# Designing an antibody Fv against a GFA family protein

The target is a GFA family protein from Gammaproteobacteria: MSSKYGGCACGSVRYKVSGNPLSVHACHCTDCQTLSGSAFGLSMLLNAADIELTRGEPGINDFTASRDRMLRHYCPDCGVALWFSSPGDSSIVAVKPGTLDDTSSLRPIAHMWVRSAQPWLQLGDDVPVFQEQPTLAELLELAKKAGFG

The starting antibody Fv: VH: DVQLQESGPSLVKPSQTLSLTCSVTGDAQRFYYWSWIRKFPGNRLEYMGFVNFADVPKYNPSLKSRISITRDTSKNQYYLDLNSVTTEDTATYYCANGILEYWGQGTLVTVSA VL: DIVLTQSPATLSVTPGNSVSLSCRASQSVEDFLHWYQQKSHESPRLLIKYATESVSGIPSRFSGSGSGTDFTLSINSVETEDFGMYFCQQRYDDPWTFGGGTKLEIK

Co-folded model of the target and the binder:
């Protein structure tokens, strides 16, 4: 795969992604609505080995939302979240793919936590929808069928 | 509010493994790069490599077969192992974090029989 | 490897005067060029990042300019505490490399 580039809003933190994403999915839970300040959180799962900083260094927030402890990697200058990781296993990261320079081909392979989705949303008709959350294994299997991985 | 301190032997014999520890105080969790740099006699600096927040290392190719950088976040420490040293590895070794904004004070390691 | 050539190797200056230190890269490094100071018996200290960006806690008399292959560190009105070694570093391509340094000394 060709390298893709991205970064924060102010340009202070930049990154490069090599390799294929493991998944791109939308989470409609209320934590993701809060963390994104939007209708849902879009996440692109990557092996951590496939992401490289090209400029700056993110700060890291270590916090608990609901019952999930997470590390939020953000631009210290403008505050934009770039990716999330788990303190227990950082081998996979969830990039916020809206921070990529080219977002024109982004499409989720699944929607999860739809039971709390904002009611005005019209979700895609060709991807699985989960009222709550699939297992990681289920999500990755769906992503593989959609050409990820 | 972040401080780094190198520790380890000041004298190592040729063919042995040089092992150093960097102890970090302050907010150690926030760094993306956990780096080692060395300064040779004659003021030449060499970037040796790093391990990142996800334990993925990247090494200077000149050292690739000999170098290992690892970390233990529960102890706020990270480590350099350099195998099969020669007298050419005599240098002052520094640990550093960030975009090389935070440096330890350095430790001189002499490789001599 | 990208070679960074610093000149001059030694620069003697009377305090109060201004100086410029040169760093030339063997190929373009865009703006991924950083400047460090190292005084005797101290570790390096970051002065300028990304060719021109100031670093918190660094006196405003230090400034950087240039892009691509030619870079300059300027010290306006040198103070006695500024004497020591100055290094440039590129983080554009692997392996990351440093220049050979410029020694700034009292005239």
């Amino acid at each position: 795969m060709s390298s893709k580039y991205g970064g924060c809003a102010c340009g202070s933190v930049r990154y490069k992604v090599s390799g294929n994403p493991l998944s791109v999915h939308a989470c409609h839970c209320t934590d993701c609505q809060t963390l994104s300040g939007s209708a849902f959180g879009l996440s692109m799962l990557l092996n951590a080995a496939d992401i490289e900083l090209t400029r700056g260094e993110p700060g890291i927030n270590d916090f608990t939302a609901s019952r999930d402890r997470m590390l939020r990697h953000y631009c210290p200058d403008c505050g934009v979240a770039l990716w999330f990781s788990s303190p227990g296993d950082s081998s996979i990261v969830a990039v916020k793919p809206g921070t990529l320079d080219d977002t024109s081909s982004l499409r989720p392979i699944a929607h999860m936590w739809v039971r709390s989705a904002q009611p005005w949303l019209q979700l895609g008709d060709d991807v699985p929808v989960f009222q709550e959350q699939p297992t990681l294994a289920e999500l990755l299997e769906l992503a593989k069928k959609a050409g990820f991985g | 509010d972040v401080q780094l301190q190198e520790s380890g032997p000041s004298l190592v014999k040729p063919s042995q493994t040089l092992s150093l520890t960097c102890s970090v105080t302050g907010d150690a969790q926030r760094f993306y790069y956990w780096s080692w740099i060395r300064k040779f006699p004659g003021n030449r600096l060499e970037y040796m490599g790093f391990v990142n927040f996800a334990d993925v290392p990247k090494y200077n190719p000149s050292l690739k077969s000999r170098i290992s950088i690892t970390r233990d976040t529960s102890k706020n420490q990270y480590y350099l192992d350099l195998n099969s040293v020669t007298t050419e590895d005599t240098a002052t070794y520094y640990c550093a974090n960030g975009i090389l904004e935070y440096w330890g004070q350095g430790t001189l390691v002499t490789v001599s029989a | 490897d990208i070679v960074l050539t610093q000149s001059p190797a030694t620069l003697s200056v009377t305090p109060g005067n201004s100086v410029s230190l040169s760093c030339r890269a063997s190929q373009s490094v865009e703006d991924f060029l950083h400047w460090y100071q190292q005084k005797s018996h101290e570790s390096p200290r970051l002065l300028i990042k990304y060719a021109t960006e100031s670093v918190s806690g660094i006196p405003s008399r230090f400034s950087g300019s240039g892009s691509g292959t030619d870079f300059t560190l300027s010290i306006n009105s040198v103070e006695t505490e500024d004497f020591g070694m100055y290094f440039c570093q590129q983080r554009y391509d692997d392996p990351w490399t440093f220049g050979g340094g410029t020694k700034l000394e009292i005239k």

The site centres on the target's Glu52–Arg55 strand and the following Gly56, Glu57 and Pro58, beside a patch formed by His73, Trp83 and Val93. Binder residues are marked VH or VL, unmarked residues are the target's, and numbering is sequential along each chain. All structures and binding effects here are computed rather than measured.

## Mutant 1

What is the likely effect of VH Q29F, VH F53V and VL D31E? Originally, VH Gln29 grazes Ile60 and Asp62, VH Phe53 rests against His73, Trp83 and Val93, and VL Asp31 forms a salt bridge with Arg55.

Prediction: Likely a loss in binding relative to the start. No reliable pose emerges. Valine may be too small for the patch, though any of the replacements could be responsible.

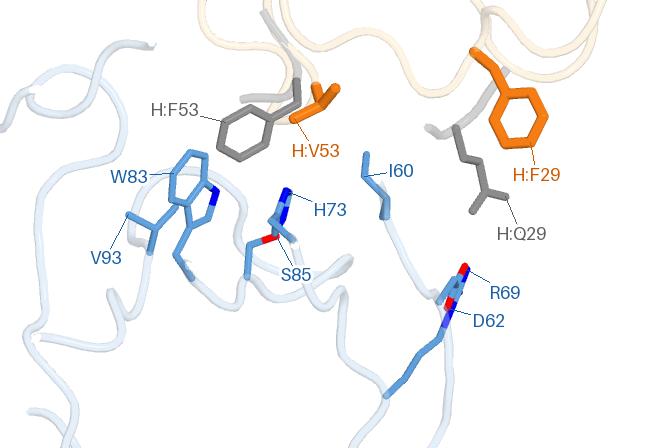
VH F53V and Q29F (old side chains gray, new orange) are shown with target Ile60, His73, Trp83 and Val93 (blue). Here and below, any dashes link polar atoms that lie close in one sampled model; some don't hold up in repeat predictions, and the text doesn't count them.

## Mutant 2

Would VH F53L, VH G98A and VL Y50W be preferred over the start? VH Phe53 covers the Trp83 patch, VH Gly98 brushes Glu57, and VL Tyr50 lies against Arg55 while hydrogen-bonding to Gly56's backbone.

Prediction: No, the start is expected to bind better. The mutant cannot be placed confidently, so contacts offer no explanation.

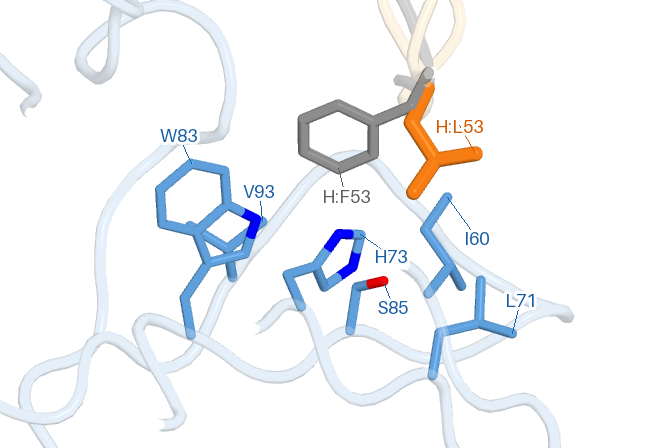
VH F53L is shown with target His73, Trp83 and Val93.

## Mutant 3

Are VH Q29R, Y33R and I99E harmful or helpful? VH Gln29 grazes Ile60 and Asp62, VH Tyr33 contacts Leu53 and hydrogen-bonds to its backbone, and VH Ile99 rests on Gly56.

Prediction: Helpful, apparently, making this the best design so far. VH Arg33 forms a salt bridge with Glu57, while VH Glu99 lies against Gly56 and Glu57 with backbone-mediated hydrogen bonds to both. VH Arg29 makes no lasting contact. The new polar pairings plausibly outweigh the losses, which include VH Tyr32's backbone bond to Glu57.

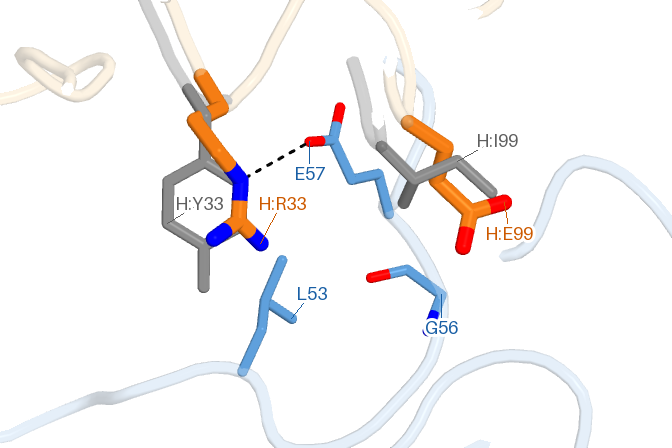
VH Y33R and I99E are shown with target Leu53, Gly56 and Glu57.

## Mutant 4

Do VH R29K and Y32F make a stronger or weaker binder than mutant 3? VH Arg29 has no stable partner, whereas VH Tyr32 nestles among Leu53, Glu57, Pro58 and Trp83.

Prediction: A far weaker one, with no dependable pose. The missing tyrosine hydroxyl is the likelier cause given its central location, but it is not tested alone.

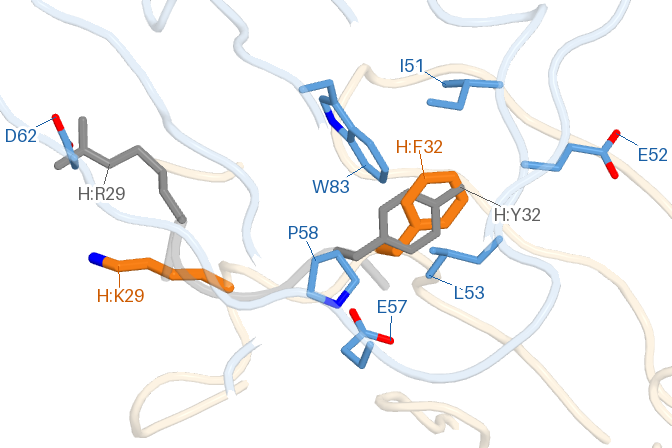
VH Y32F and R29K are shown with target Leu53, Glu57, Pro58 and Trp83.

## Mutant 5

What do VH R29N, VH R33K and VL D31E do to binding? VH Arg29 is unengaged, while VH Arg33 pairs with Glu57 and VL Asp31 with Arg55.

Prediction: They are expected to impair it severely, and the pose is unresolved. Both salt-bridging positions keep their charge, suggesting that side-chain length and shape also matter.

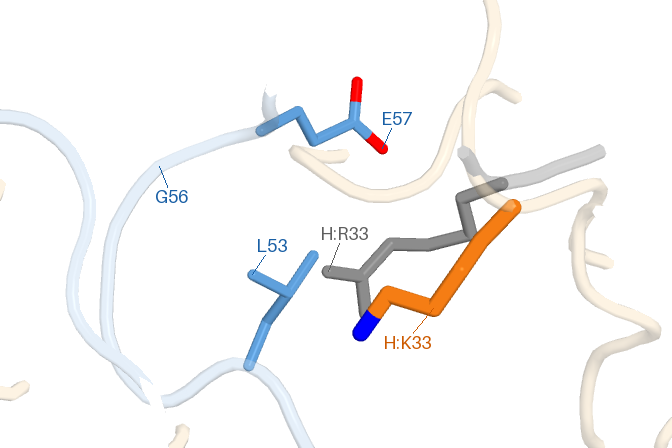
VH R33K is shown with target Leu53, Gly56 and Glu57.

## Mutant 6

What is the likely effect of VL F32Y, E53Q and P95H? VL Phe32 skims Thr54 and Arg55, VL Glu53 forms a salt bridge with Arg55, and VL Pro95 has no consistent contact.

Prediction: Likely a gain in binding, and all three replacements carry forward. VL Tyr32 hydrogen-bonds to Thr54's backbone, VL Gln53 only grazes Arg55, and VL His95 stays unengaged. Anchoring a hydroxyl on the strand may compensate for both the lost salt bridge and the new approach of VL Asp94 to similarly charged Glu52.

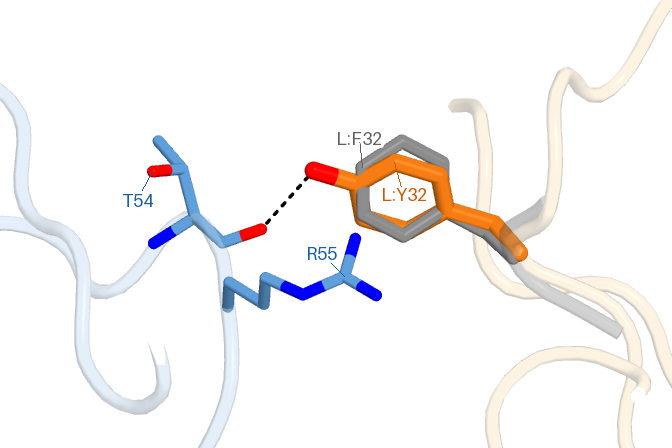
VL F32Y is shown with target Thr54 and Arg55.

## Mutant 7

Would VH G98A, VL D31Y and VL D94F be preferred over mutant 6? VH Gly98 brushes Glu57, VL Asp31 pairs with Arg55, and VL Asp94 sits near Glu52.

Prediction: No, they are expected to bind about equally, so mutant 6 stays. VH Ala98 still brushes Glu57, VL Tyr31 hydrogen-bonds to Arg55, and VL Phe94 is unengaged. VH Tyr32 trades packing against Trp83 for Ile60 and His73, hydrogen-bonding to the latter, while VL Tyr32 loses its Thr54 bond. Gains and losses may cancel.

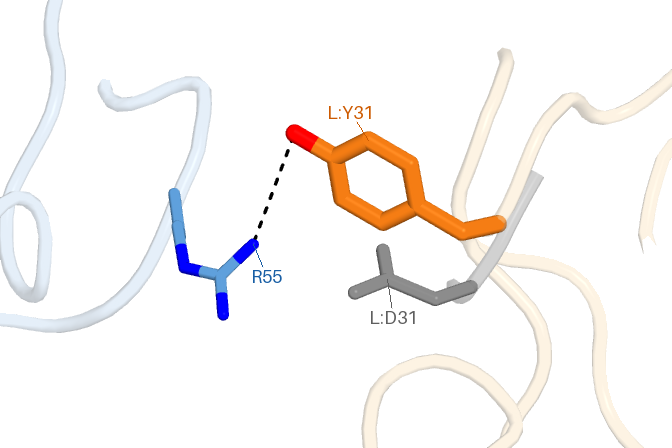
VL D31Y is shown with target Arg55.

## Mutant 8

Are VH R30S, VL Y32R and VL Y50N harmful or helpful? VH Arg30 skims Pro58–Ile60 and Asp62, VL Tyr32 bonds to Thr54's backbone, and VL Tyr50 engages Arg55 and Gly56.

Prediction: Harmful, apparently. VL Arg32 keeps the backbone bond but brings positive charge beside Arg55, which VL Asn50 scarcely reaches. VH Ser30 grazes Gly59 and Ile60. Repulsion and lost aromatic packing are plausible causes.

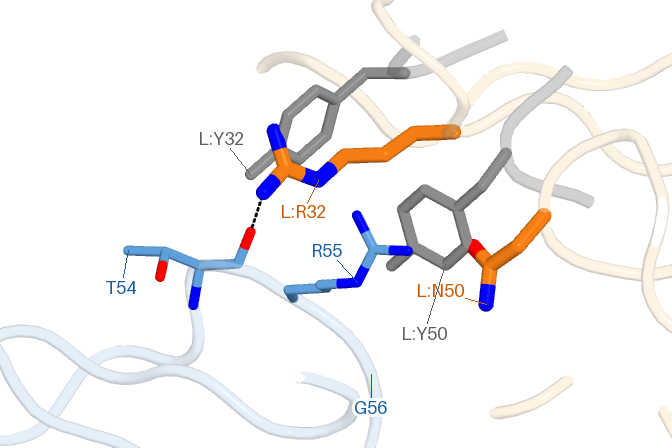
VL Y32R and Y50N are shown with target Thr54, Arg55 and Gly56.

## Mutant 9

Do VH V56I and VL Y50R make a stronger or weaker binder than mutant 6? VH Val56 rests on Ala49 in a helix, and VL Tyr50 holds Arg55 and Gly56.

Prediction: A much weaker one. No trustworthy pose emerges, but an arginine in place of the tyrosine could repel Arg55.

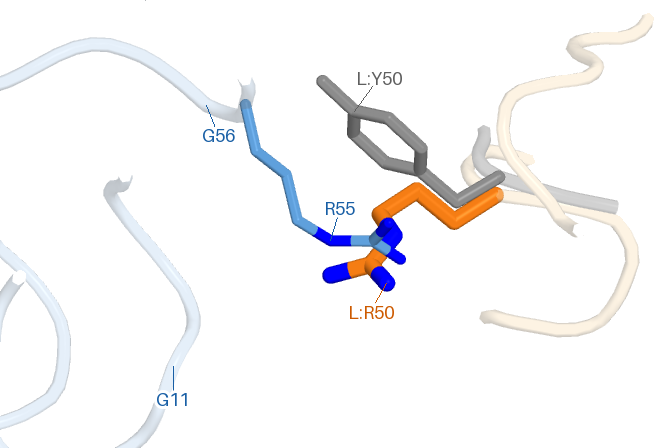
VL Y50R, laid onto the earlier design's pose, is shown with target Arg55 and Gly56.

## Mutant 10

What do VH R30K and F31I do to binding? VH Arg30 lightly contacts Pro58–Ile60 and Asp62, and VH Phe31 just reaches Ile60.

Prediction: They are expected to enhance it greatly, and this becomes the best design so far. Neither new side chain holds the target, but neighbouring VH Tyr32 shifts its packing from Trp83 to Ile60 and His73 and hydrogen-bonds to His73. The loop may settle better, although mutant 7 shows a similar shift without benefit, so contacts do not fully explain the gain.

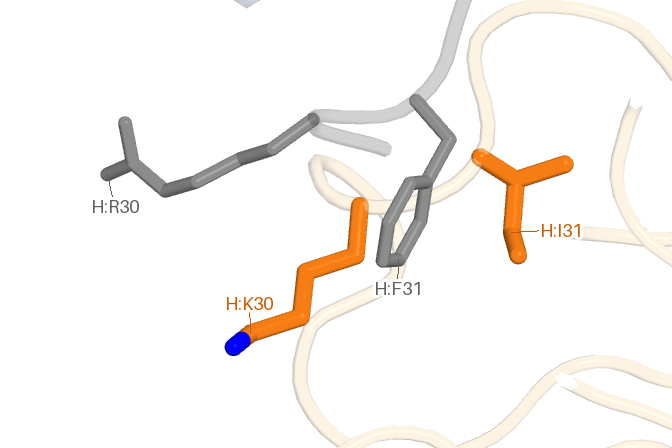
VH R30K and F31I are shown with the old binder laid onto the new pose and no target residue close enough to draw.

## Mutant 11

What is the likely effect of VH R33F, VH G98R and VL Y50I? VH Arg33 now lies against Leu53 as well as pairing with Glu57, VH Gly98's backbone bonds to Glu57, and VL Tyr50 engages Arg55 and Gly56.

Prediction: Likely a large loss in binding, with no credible pose. The replacements remove salt-bridging and hydrogen-bonding groups, and arginine may crowd the space glycine leaves.

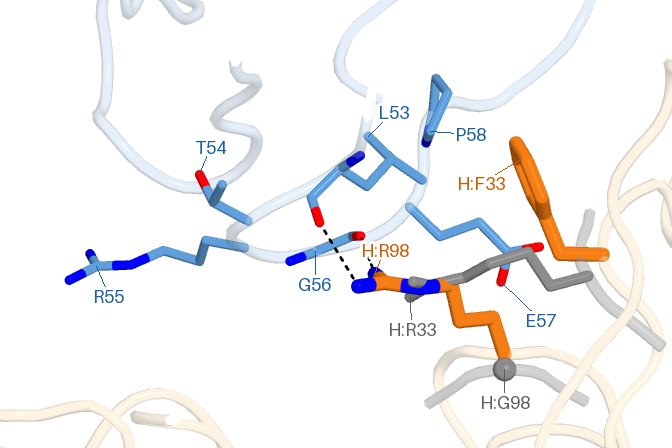
VH R33F and G98R are shown with target Leu53 through Pro58.

## Mutant 12

Would VL Y32D and Y50P be preferred over mutant 10? Both tyrosines lean on Arg55, and they hydrogen-bond to the backbones of Thr54 and Gly56, respectively.

Prediction: No, mutant 10 is expected to bind far better. VL Asp32 merely grazes Thr54, and VL Pro50 hardly reaches Arg55. A nearby negative charge seemingly cannot substitute for the rings and their hydroxyls.

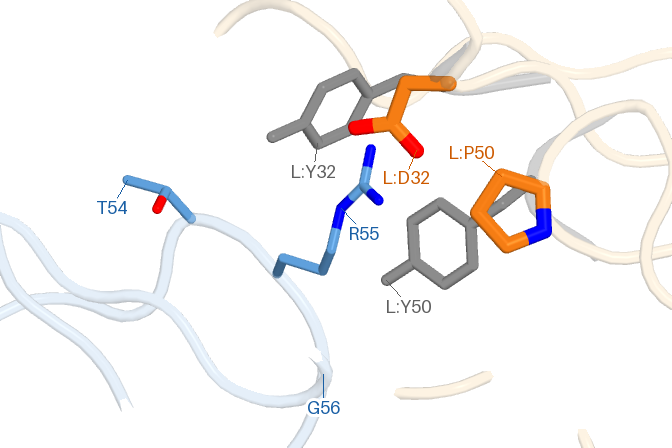
VL Y50P and Y32D are shown with target Thr54, Arg55 and Gly56.

## Mutant 13

Are VH Y32F and G98D harmful or helpful? VH Tyr32 sits among Leu53, Glu57, Pro58, Ile60 and His73, hydrogen-bonding to His73 and Trp83. VH Gly98's backbone bonds to Glu57.

Prediction: Very harmful, apparently. VH Phe32 keeps Leu53, Glu57 and Pro58 but loses the bonds to His73 and Trp83. VH Asp98 puts negative charge beside Glu57, and VH Arg33's salt bridge disappears. These changes probably outweigh gains elsewhere, such as VH Asn97's hydrogen bond to Glu57.

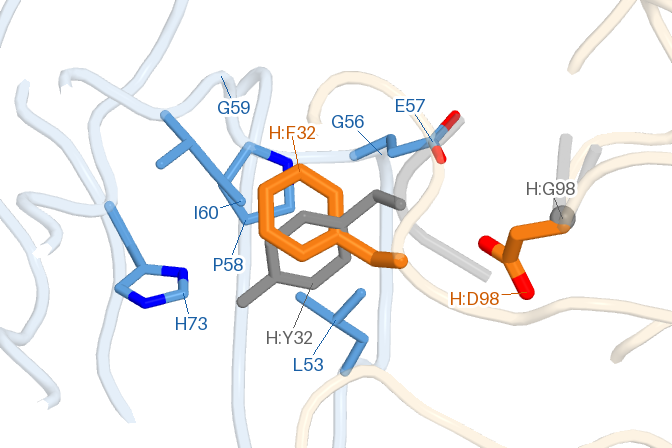
VH Y32F and G98D are shown with target Leu53, Glu57, Pro58 and His73.

## Mutant 14

Do VH K30R, VH R33Y and VL Y32D make a stronger or weaker binder than mutant 10? VH Lys30 is unengaged, VH Arg33 contacts Leu53 and Glu57, and VL Tyr32 holds Thr54 and Arg55.

Prediction: A far weaker one. VH Arg30 stays free, VH Tyr33 makes backbone-mediated bonds with Leu53 and Glu57, and VL Asp32 only brushes Thr54. Added bonds to Glu57 from VH Asn97 and VH Glu99 seem unable to offset the lost salt bridge and VL ring.

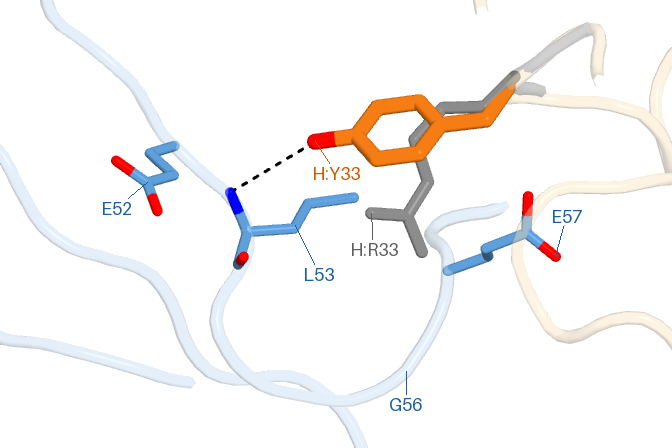
VH R33Y is shown with target Glu52, Leu53 and Glu57.

## Mutant 15

What do VH R33V and E99L do to binding? VH Arg33 touches Leu53 and pairs with Glu57, while VH Glu99 lies along Gly56 and Glu57.

Prediction: They are expected to impair it. VH Leu99 preserves the packing, but VH Val33 scarcely reaches Leu53 or Glu57, and VH Phe53 loses contact with Ser90. The missing salt bridge is the likeliest cause.

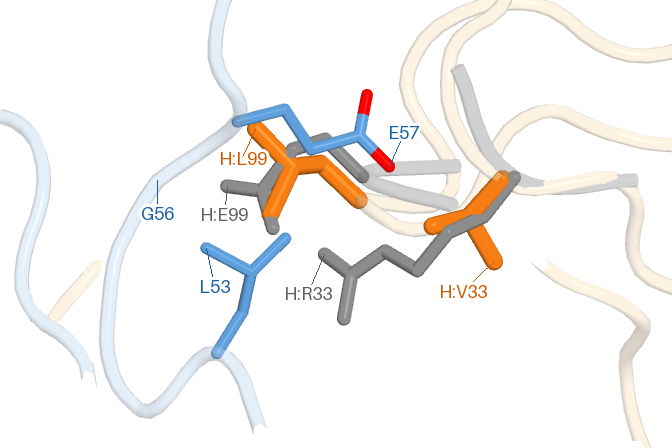
VH E99L and R33V are shown with target Leu53, Gly56 and Glu57.

## Mutant 16

What is the likely effect of VH R33K, VH K58E and VL Y32L? VH Arg33 and VH Lys58 form salt bridges with Glu57 and Glu52, respectively, and VL Tyr32 holds Thr54 and Arg55.

Prediction: Likely a large loss in binding. VH Lys33 contacts only Leu53, VH Glu58 faces similarly charged Glu52, and VL Leu32 just skims Thr54 and Arg55. All three may contribute, despite a new backbone bond from VH Glu99 to Glu57.

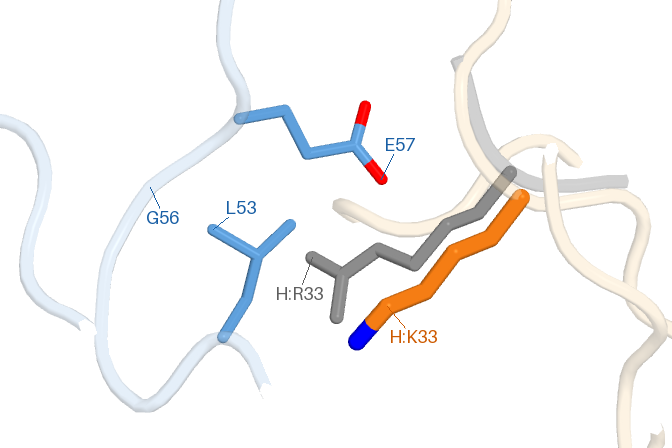
VH R33K is shown with target Leu53, Gly56 and Glu57.

## What does this target want from a binder?

The overall best is mutant 10, predicted to bind far better than the start, with a confidently modelled interface. It carries VH Q29R, R30K, F31I, Y33R and I99E, plus VL F32Y, E53Q and P95H.

Its sequence: VH: DVQLQESGPSLVKPSQTLSLTCSVTGDARKIYRWSWIRKFPGNRLEYMGFVNFADVPKYNPSLKSRISITRDTSKNQYYLDLNSVTTEDTATYYCANGELEYWGQGTLVTVSA VL: DIVLTQSPATLSVTPGNSVSLSCRASQSVEDYLHWYQQKSHESPRLLIKYATQSVSGIPSRFSGSGSGTDFTLSINSVETEDFGMYFCQQRYDDHWTFGGGTKLEIK

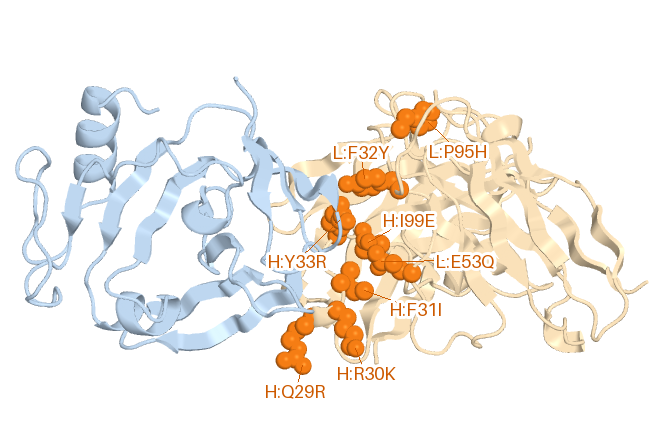
The final complex shows the target in pale blue, the binder in pale orange, and side chains differing from the start as orange spheres.

The predictions favor tyrosines that combine packing with hydrogen bonding: VH Tyr32 by His73 and Trp83, and VL Tyr32 and VL Tyr50 against Arg55 and the neighbouring backbone. They also favor complementary charges, with VH Arg33 at Glu57, VH Lys58 at Glu52 and VL Asp31 at Arg55, though the last appears replaceable by tyrosine. Nonpolar VH Phe53, VH Ala54 and VH Val56 cover His73, Val93, Ser90 and Ala49, while VH Glu99 lies along Gly56 and Glu57. VH Lys30 and VH Ile31 are favored together despite making no lasting contact.

Because replacements come in groups, individual effects remain inferences. Still, the predictions favor keeping VH position 98 small, and avoiding substitutes for VH Arg33 (even lysine), loss of the three tyrosines, and new like charges beside Glu52, Arg55 or Glu57.